The target was a Rap1a immunity protein domain-containing protein from Alphaproteobacteria, possibly represented by a single domain.

Target sequence: MKKWFVLSFAVTGLILMSAAPGNAFFELGKTLKIKCSSDPNSYDRAFCLGYISGIADTLKDGNKINDFKACIPDDVIEEQILAVVREFLKENPGNLQYTADDLVAFAFQDAFPCQ

Starting nanobody, numbered sequentially along the chain: QVQLVETGGGLVQPGGSLKLSCAASGSIFRDSRMGWYRQAPGKQRELVATMIGDIALYSEDSVKGRFTISRDNAKNTVYLQMNSLKPEDTAVYYCNARNLTGSSENYWGQGTQVTVSS

Predicted structure:
């Protein structure tokens, strides 16, 4: 007498939504400092200006970044925010392992405090 | 387990002073932006002070000039010196460590109560 054992594999559709976790950030202070110090006509300088301008615009719209806020006057131009960021990163070499968004938002609140 | 320990809270009269301390584990302290938050009854937790390097930021002008954040790297400790305390400073004060290497994570202490009343 042949006994048929049907092994039902219940495929529990456990959707593992977790791939390996990605990093919480794309840019660090060290790499941003290099890019912001690059030749004015370089790709790296254009990256720096786009990055810091995006943060500046977010803060100008009244939003906070990492609990920071800044009151950047409307007549402040891109060259001025670049100078703020370049000076801050130069003066804080021990903190360049931090994420660039934290460093830039901190620098903007320091330079452009709200009253 | 919690790796941030606040001390120094208490009851003081208006105009009084307190110094809060937050001891952290060495790896958390080294790798994190340290700061102080507070939460008054019925309000959201708000930033009070934080620092990067030797530069301190304060959330409000009314806090700046009365409160001073400082750190002792040898003791893995951050401080909040609070002078000229007012009843509106009554809150639970929390130490915060925002880890900024690898992935961003926030670590919180259990909090220390500060009560300013006559």
């Amino acid at each position: 007498m042949k006994k048929w054992f049907v092994l039902s594999f219940a495929v529990t559709g456990l959707i593992l939504m977790s791939a390996a976790p990605g990093n919480a950030f794309f840019e660090l202070g060290k790499t941003l400092k290099i890019k912001c110090s690059s030749d004015p006509n370089s790709y790296d300088r254009a990256f720096c200006l786009g990055y810091i301008s995006g943060i500046a615009d977010t803060l100008k719209d009244g939003n906070k970044i990492n609990d920071f806020k800044a009151c950047i006057p409307d007549d402040v131009i891109e060259e001025q925010i670049l100078a703020v960021v370049r000076e801050f990163l130069k003066e804080n070499p021990g903190n360049l392992q931090y994420t660039a968004d934290d460093l830039v938002a901190f620098a903007f609140q320091d330079a452009f405090p709200c009253q | 387990q919690v790796q941030l320990v606040e001390t120094g809270g208490g009851l003081v009269q208006p105009g009084g002073s307190l110094k809060l301390s937050c001891a952290a584990s060495g790896s958390i302290f080294r790798d994190s932006r340290m700061g102080w938050y507070r939460q008054a009854p019925g309000k959201q937790r708000e930033l009070v002070a934080t620092m990067i390097g030797d530069i301190a930021l304060y959330s409000e002008d009314s806090v700046k000039g009365r409160f001073t954040i400082s750190r002792d790297n040898a003791k893995n400790t951050v401080y909040l010196q609070m002078n000229s305390l007012k009843p509106e400073d009554t809150a639970v004060y929390y130490c915060n460590a925002r880890n900024l290497t690898g992935s961003s994570e926030n670590y919180w202490g259990q909090g220390t109560q500060v009560t300013v009343s006559s």

All structures and binding effects described here were predicted by computation, and none was measured in an experiment.

## Mutant 1: G102W/S104Q

The CDR3 edits G102W/S104Q were predicted to make binding much worse than for the parent sequence, the best design so far and at this point the starting nanobody. Like the glycine it replaced, Trp102 only grazed the target loop around Asn23 and Ala24. Gln104 reached the target's Phe25, while in CDR2 Ile55 lost its contact with target Phe88. The tryptophan may have added bulk without finding a pocket, though its effect was not tested separately.

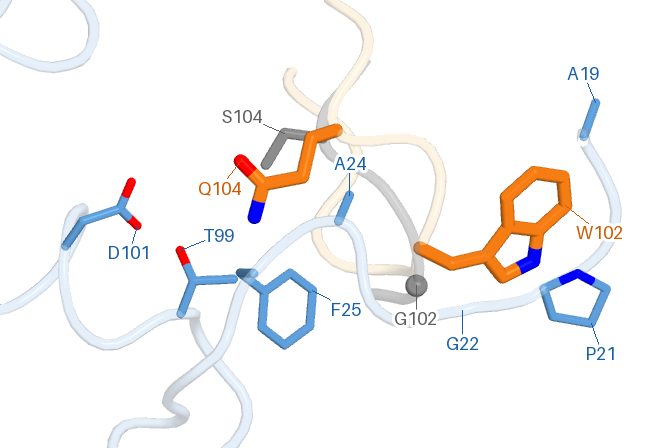
G102W/S104Q near target Ala24 and Phe25, with the old binder overlaid on the new pose, old side chains in gray, new ones in orange and target residues in blue. Throughout, dashed lines are the polar contacts of just the one model drawn; some don't hold up in repeat predictions, and the text doesn't count them.

## Mutant 2: R33F/M51K/S104V

R33F/M51K/S104V was expected to be a far weaker binder than the parent sequence. Arg33 of CDR1 had lain against the target's Phe68 and formed a salt bridge with its Asp102, whereas Met51 and Ser104 had made only glancing contacts. The mutant could not be placed reliably on the target. Phenylalanine cannot pair with a carboxylate, so loss of the bridge was a plausible cause, but the other edits may have contributed.

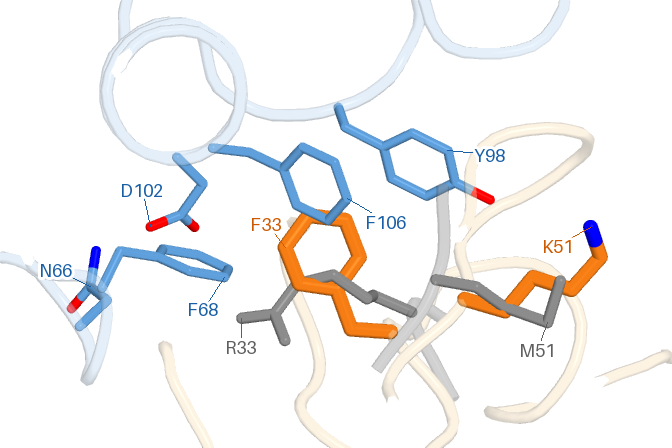
R33F/M51K with target Phe68, Asp102 and Phe106.

## Mutant 3: E105V

With E105V alone, the nanobody was predicted to bind more tightly. Glu105 in CDR3 had made no lasting contact, but valine settled against the target's Phe25. The binder's Leu100 also moved from target Tyr98 to Phe25 and Thr99. A small hydrocarbon side chain probably suited this exposed aromatic ring better than a carboxylate, which is costly to remove from water. This mutant became the parent sequence.

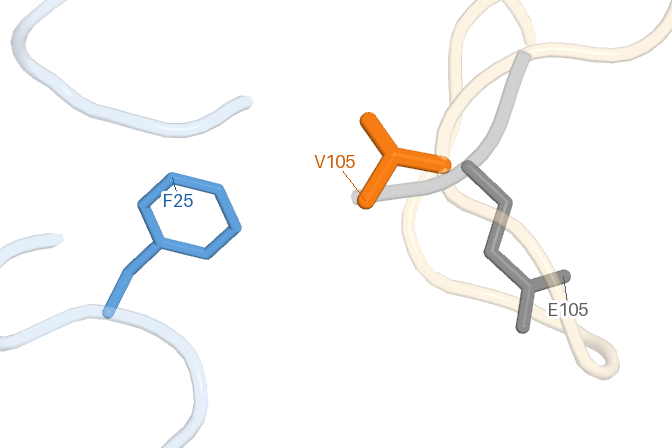
E105V beside target Phe25.

## Mutant 4: R98K/S104G

R98K/S104G was less likely to bind, by the model, and was not kept. The binder's Arg98, in CDR3, had formed a salt bridge with target Asp102; the shorter lysine only brushed that residue and Asn66. Gly104 made a faint contact with target Ala24 where serine had made none. The lost charge pair may have mattered, although contacts also shifted around the target's Tyr98.

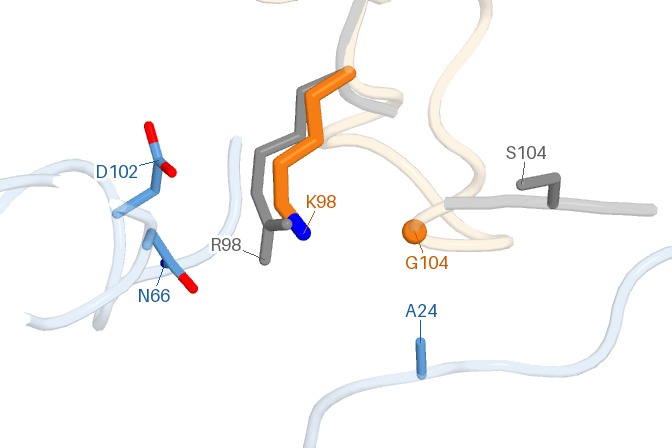
R98K/S104G near target Ala24, Asn66 and Asp102, with the old binder overlaid on the new pose.

## Mutant 5: R30S/I55A

The pair R30S/I55A was predicted to bind much more weakly than the parent sequence. Arg30 in CDR1 had hardly engaged the target's Gln97, and serine made no stable contact. Ile55 had spanned the target's helical residues Phe88 and Phe106, but alanine reached only Phe106. The binder's Ile52 also left Phe88, and Ser32 and Arg33 lost their hold on target Tyr98. In this pose, poorer coverage of the aromatic surface was a possible explanation.

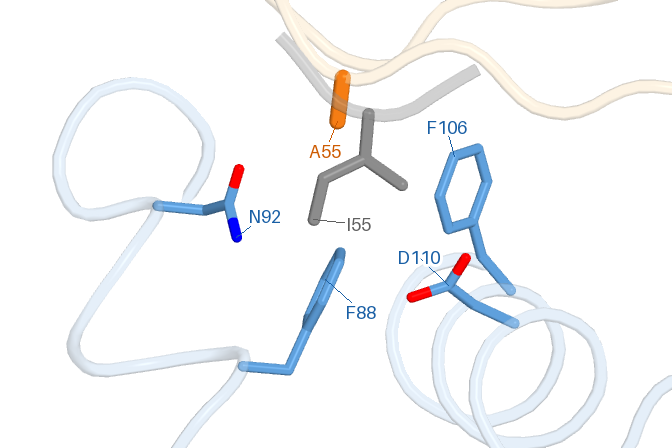
I55A with target Phe88 and Phe106.

## Mutant 6: R30S/I55A/R98K

R30S/I55A/R98K was likewise expected to be a much weaker binder. This time Lys98 kept the salt bridge with target Asp102 and added a hydrogen bond to Asn66. Ala55 again reached Phe106 but not Phe88, and the Ser32 and Arg33 contacts with target Tyr98 were again missing. Lysine could therefore supply the charge pair, but did not rescue the other two edits.

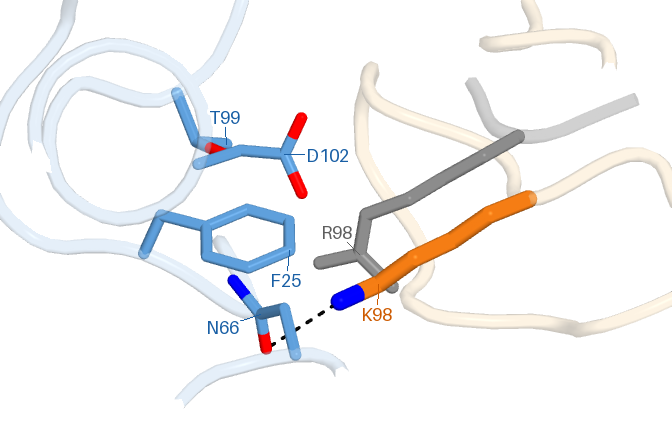
R98K with target Asn66 and Asp102.

## Mutant 7: S104G

On its own, S104G was predicted to bind far worse than the parent sequence. Ser104 had no persistent target contact, and glycine merely skimmed the target's Phe25. The clearer change was at the binder's Leu100, which left Phe25 and Thr99 and returned to target Tyr98, reversing the shift seen with E105V. Glycine allows more backbone conformations and may have rearranged CDR3, but the contacts did not fully explain so large an effect.

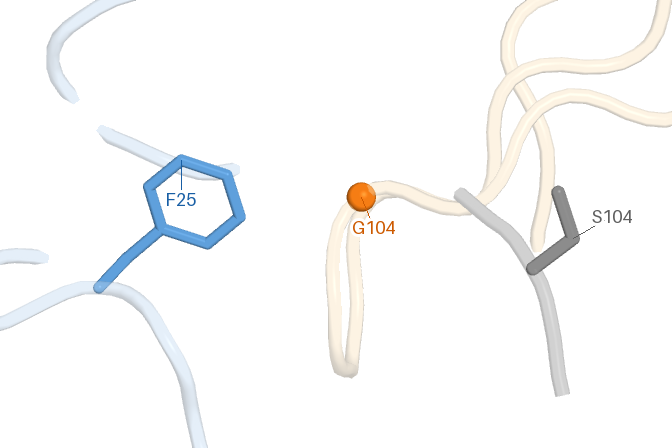
S104G near target Phe25, with the old binder overlaid on the new pose.

## Mutant 8: I55S/R98K

By the model, I55S/R98K was much less likely to bind. Ser55 retained the contact with target Phe106 but lost Phe88, putting a small polar group on a hydrophobic surface. Lys98 again bonded to target Asn66 and Asp102, while Leu100 lost its contact with Phe25. With the charge pair intact, the serine was the likelier cause, though it was not tested alone.

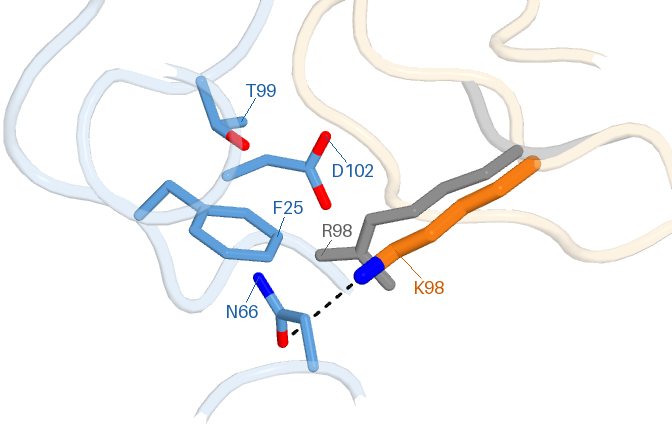
R98K beside target Phe25, Asn66 and Asp102.

## Mutant 9: S32D/I55S/Y58F

Binding was predicted to be far weaker for S32D/I55S/Y58F. In the parent sequence, the backbones of Ser32 and Tyr58 had made hydrogen bonds to target Tyr98 and Gln109, respectively, and Ile55 had covered Phe88 and Phe106. No dependable arrangement of the mutant complex emerged, so the new contacts were unknown. Serine at position 55 was again a suspect, as was a new negative charge in a loop that faced the target's Asp102.

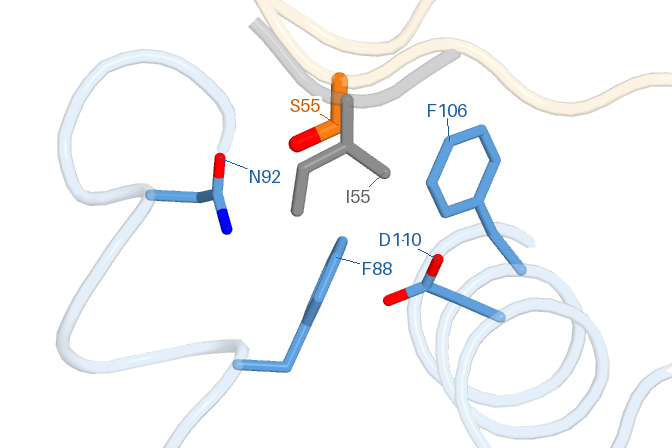
I55S near target Phe88 and Phe106, with the mutant overlaid on the earlier design's pose.

## Mutant 10: I55A/Y58T/S104G

I55A/Y58T/S104G was predicted to bind better and became the new parent sequence. The nanobody shifted on the target, and Ala55 now touched both Phe88 and Phe106. Thr58 lacked the backbone hydrogen bond that tyrosine had made to target Gln109, and Gly104 lay lightly against Ala24 and Phe25. New hydrogen bonds joined the backbones of Arg30 and Ile52 to target Tyr98 and Asn95, respectively, and Arg33 to the backbone of Asn66.

Both I55A and S104G had appeared in mutants predicted to bind worse. Their value seemingly depended on the combination and the pose it allowed, so no single edit could take the credit.

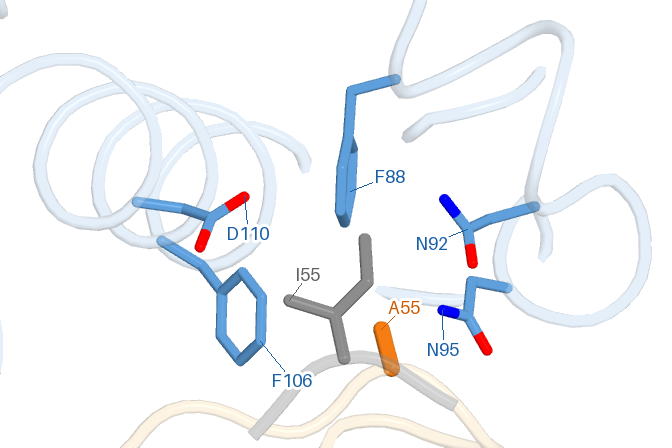
I55A with target Phe88, Asn95 and Phe106.

## Mutant 11: A55R/L57M/G104S

A55R/L57M/G104S was expected to be a far weaker binder than the new parent sequence. Arg55 stayed against the target's Phe88 and Phe106 and added salt bridges to Glu91 and Asp110. Met57 kept leucine's contacts with target Phe68, Phe106, Gln109 and Asp110, while Ser104 lost touch with the target. However, the hydrogen bonds gained in mutant 10 by Arg30, Arg33 and Ile52 disappeared. The new charge pairs apparently did not compensate for a return toward the earlier arrangement.

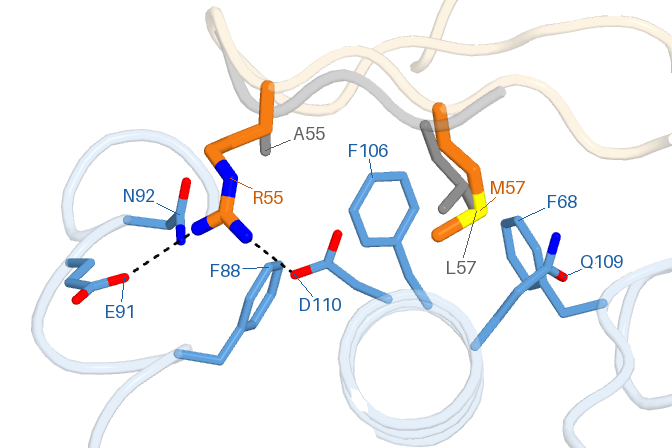
A55R/L57M with target Phe68, Phe88, Glu91, Phe106 and Asp110.

## Mutant 12: T58L/R98K

The model made T58L/R98K more likely to bind, and both edits were carried into the parent sequence. Neither threonine nor leucine at position 58 had a stable target contact. Lys98 preserved the salt bridge with target Asp102 and added a hydrogen bond to Asn66, with no other contacts changing. That bond was the visible gain, but lysine had also made it in mutants 6 and 8, and an indirect effect of Leu58 remained possible.

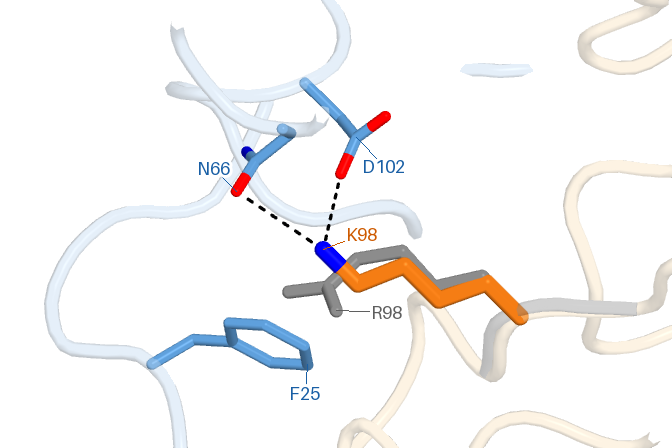
R98K with target Asn66 and Asp102.

## Mutant 13: L100R

The single edit L100R was predicted to make binding much weaker. Leu100 in CDR3 had rested against the target's Tyr98, Thr99 and Asp102, with a main-chain hydrogen bond to Thr99. Arginine kept that bond, reached Phe25 and formed a salt bridge with Asp102, but gave up packing against Thr99, and the binder's Ala55 lost target Phe88. Asp102 was already paired with Arg33 and Lys98, so another positive charge may have crowded the site without repaying the cost of its burial.

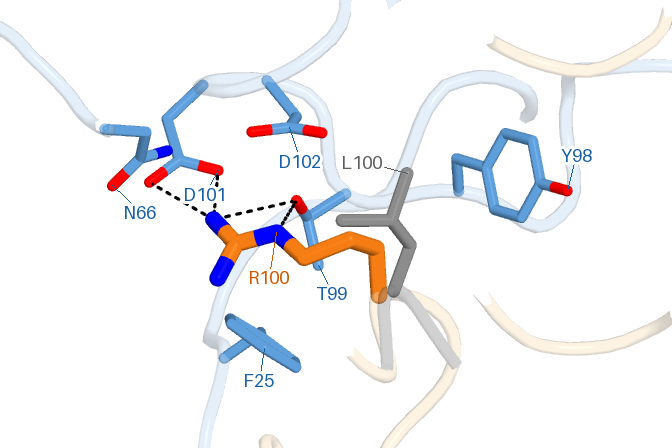
L100R with target Phe25, Tyr98, Thr99 and Asp102.

## Mutant 14: L57S/L100W/G104A

L57S/L100W/G104A was predicted to bind far worse than the parent sequence. Ser57 only grazed the target's Phe106 and Asp110, abandoning Phe68 and Gln109. Trp100 retained target Tyr98 but lost Thr99 and Asp102, including the main-chain hydrogen bond, and Ala104 made no lasting contact. Serine was probably too small and polar for its site and tryptophan too bulky, though their effects could not be separated.

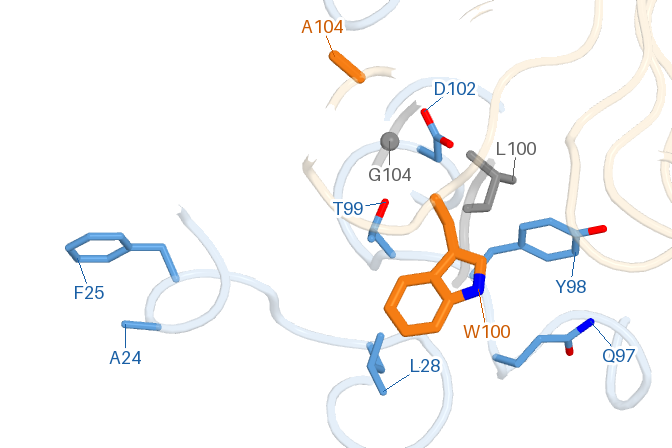
L100W/G104A with target Ala24, Phe25, Tyr98 and Thr99.

## Mutant 15: A56L/L57T/L100R

A much weaker binder was also expected from A56L/L57T/L100R. Ala56 had just touched the target's Phe106, whereas leucine lay against Phe88, Asn92, Asn95 and Phe106. Next to it, Thr57 kept only a trace of contact with Phe106, and the binder's Ile52 lost its hydrogen bond to Asn95. Arg100 again paired with target Asp102. Since L100R alone had been strongly unfavorable in the predictions, the worth of Leu56 remained unclear.

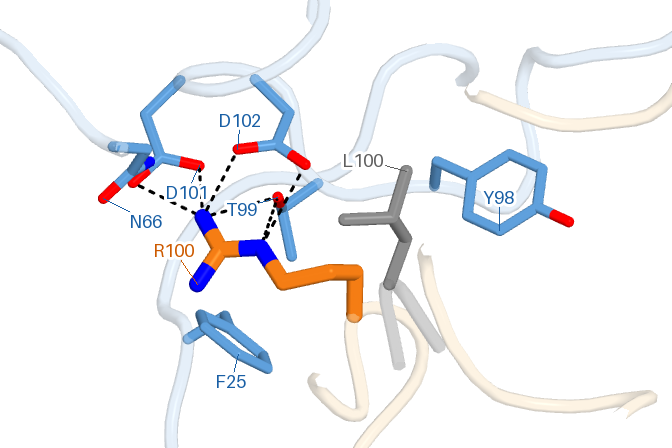
L100R beside target Phe25, Thr99 and Asp102.

## Mutant 16: I52F/L58Y/G104S

I52F/L58Y/G104S was far less likely to bind, according to the model. Ile52 in CDR2 had nestled among the target's Asn95, Tyr98, Asp102, Leu103 and Phe106, while Leu58 and Gly104 had contributed little direct contact. The mutant's position on the target was too uncertain to interpret. A rigid phenyl ring may not have fitted the space around Ile52, but the other edits could also have disturbed the pose.

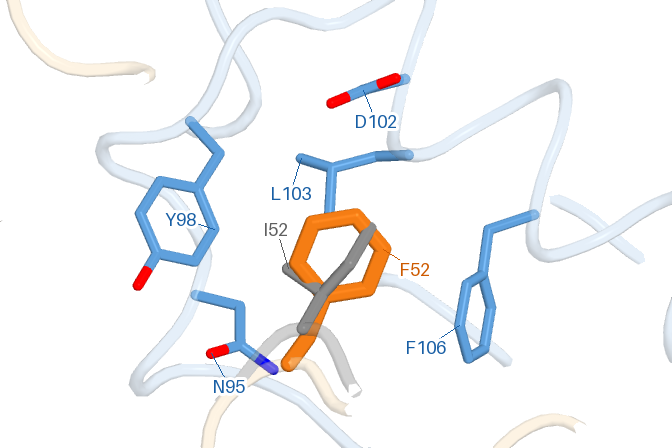
I52F with target Asn95, Tyr98, Leu103 and Phe106.

## Mutant 17: R33I/L100V

With R33I/L100V, the nanobody was predicted to bind much more weakly. Ile33 touched the target's Tyr98 and Asp102 but lost arginine's salt bridge, its hydrogen bond to the Asn66 backbone and its contact with Phe68. Val100 reached only target Tyr98, and the main-chain bonds from binder position 100 to Thr99 and from Gly102 to Ala24 were lost. Both shorter side chains probably left CDR1 and CDR3 less well anchored.

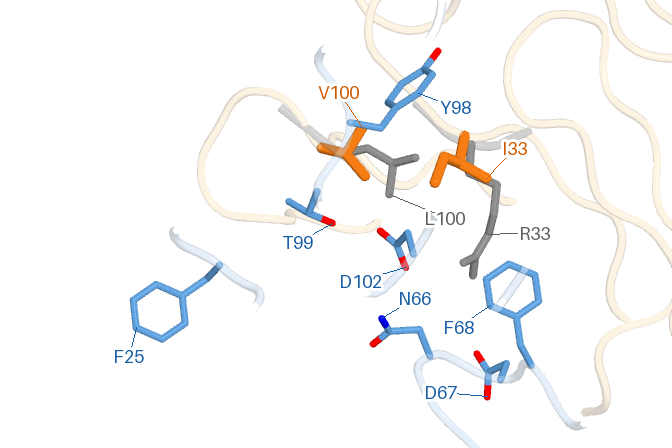
R33I/L100V with target Asn66, Phe68, Tyr98, Thr99 and Asp102.

## The final design and what the target favored

Mutant 12 was the best design overall. It differed from the starting nanobody by I55A/Y58L/R98K/S104G/E105V and was predicted to bind far better, with a confidently modelled interface.

Final sequence: QVQLVETGGGLVQPGGSLKLSCAASGSIFRDSRMGWYRQAPGKQRELVATMIGDAALLSEDSVKGRFTISRDNAKNTVYLQMNSLKPEDTAVYYCNAKNLTGSGVNYWGQGTQVTVSS

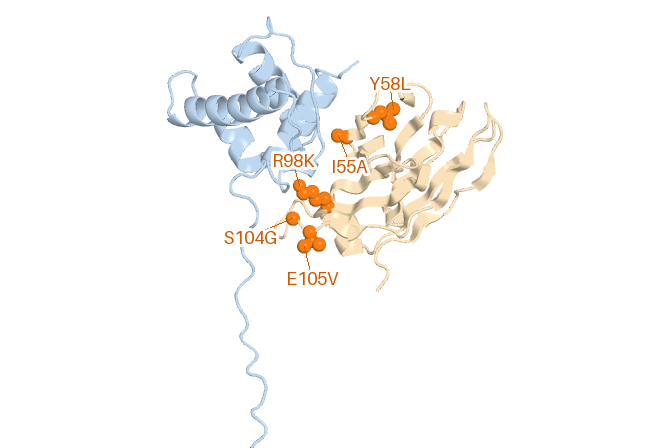
The whole final complex, with the target in pale blue, the binder in pale orange and side chains that differ from the start as orange spheres.

The predictions favored hydrophobic CDR2 side chains on the target surface formed by Phe68, Phe88, Leu103 and Phe106: isoleucine at binder position 52, leucine at 57 and, in the shifted pose, alanine at 55. At the target's Asp102 they favored two positive partners, Arg33 and Lys98, both of which also bonded to Asn66. Leucine suited binder position 100, beside target Tyr98 and Thr99. Backbone hydrogen bonds from Arg30, Ile52, Ser59, Leu100 and Gly102 supported this arrangement, and framework Tyr37 engaged target Asp67. Valine was preferred to glutamate at binder position 105, although its Phe25 contact was not prominent in the final complex, and glycine at 104 was favored only in combination.

The predictions argued against a third positive charge at position 100. Less directly, because the edits came in groups, they disfavored removing Arg33, placing polar or charged residues at 55, placing small polar ones at 57, and introducing bulky aromatics at 52, 100 or 102. Added salt bridges did not improve predicted binding when they came at the expense of existing packing and hydrogen bonds.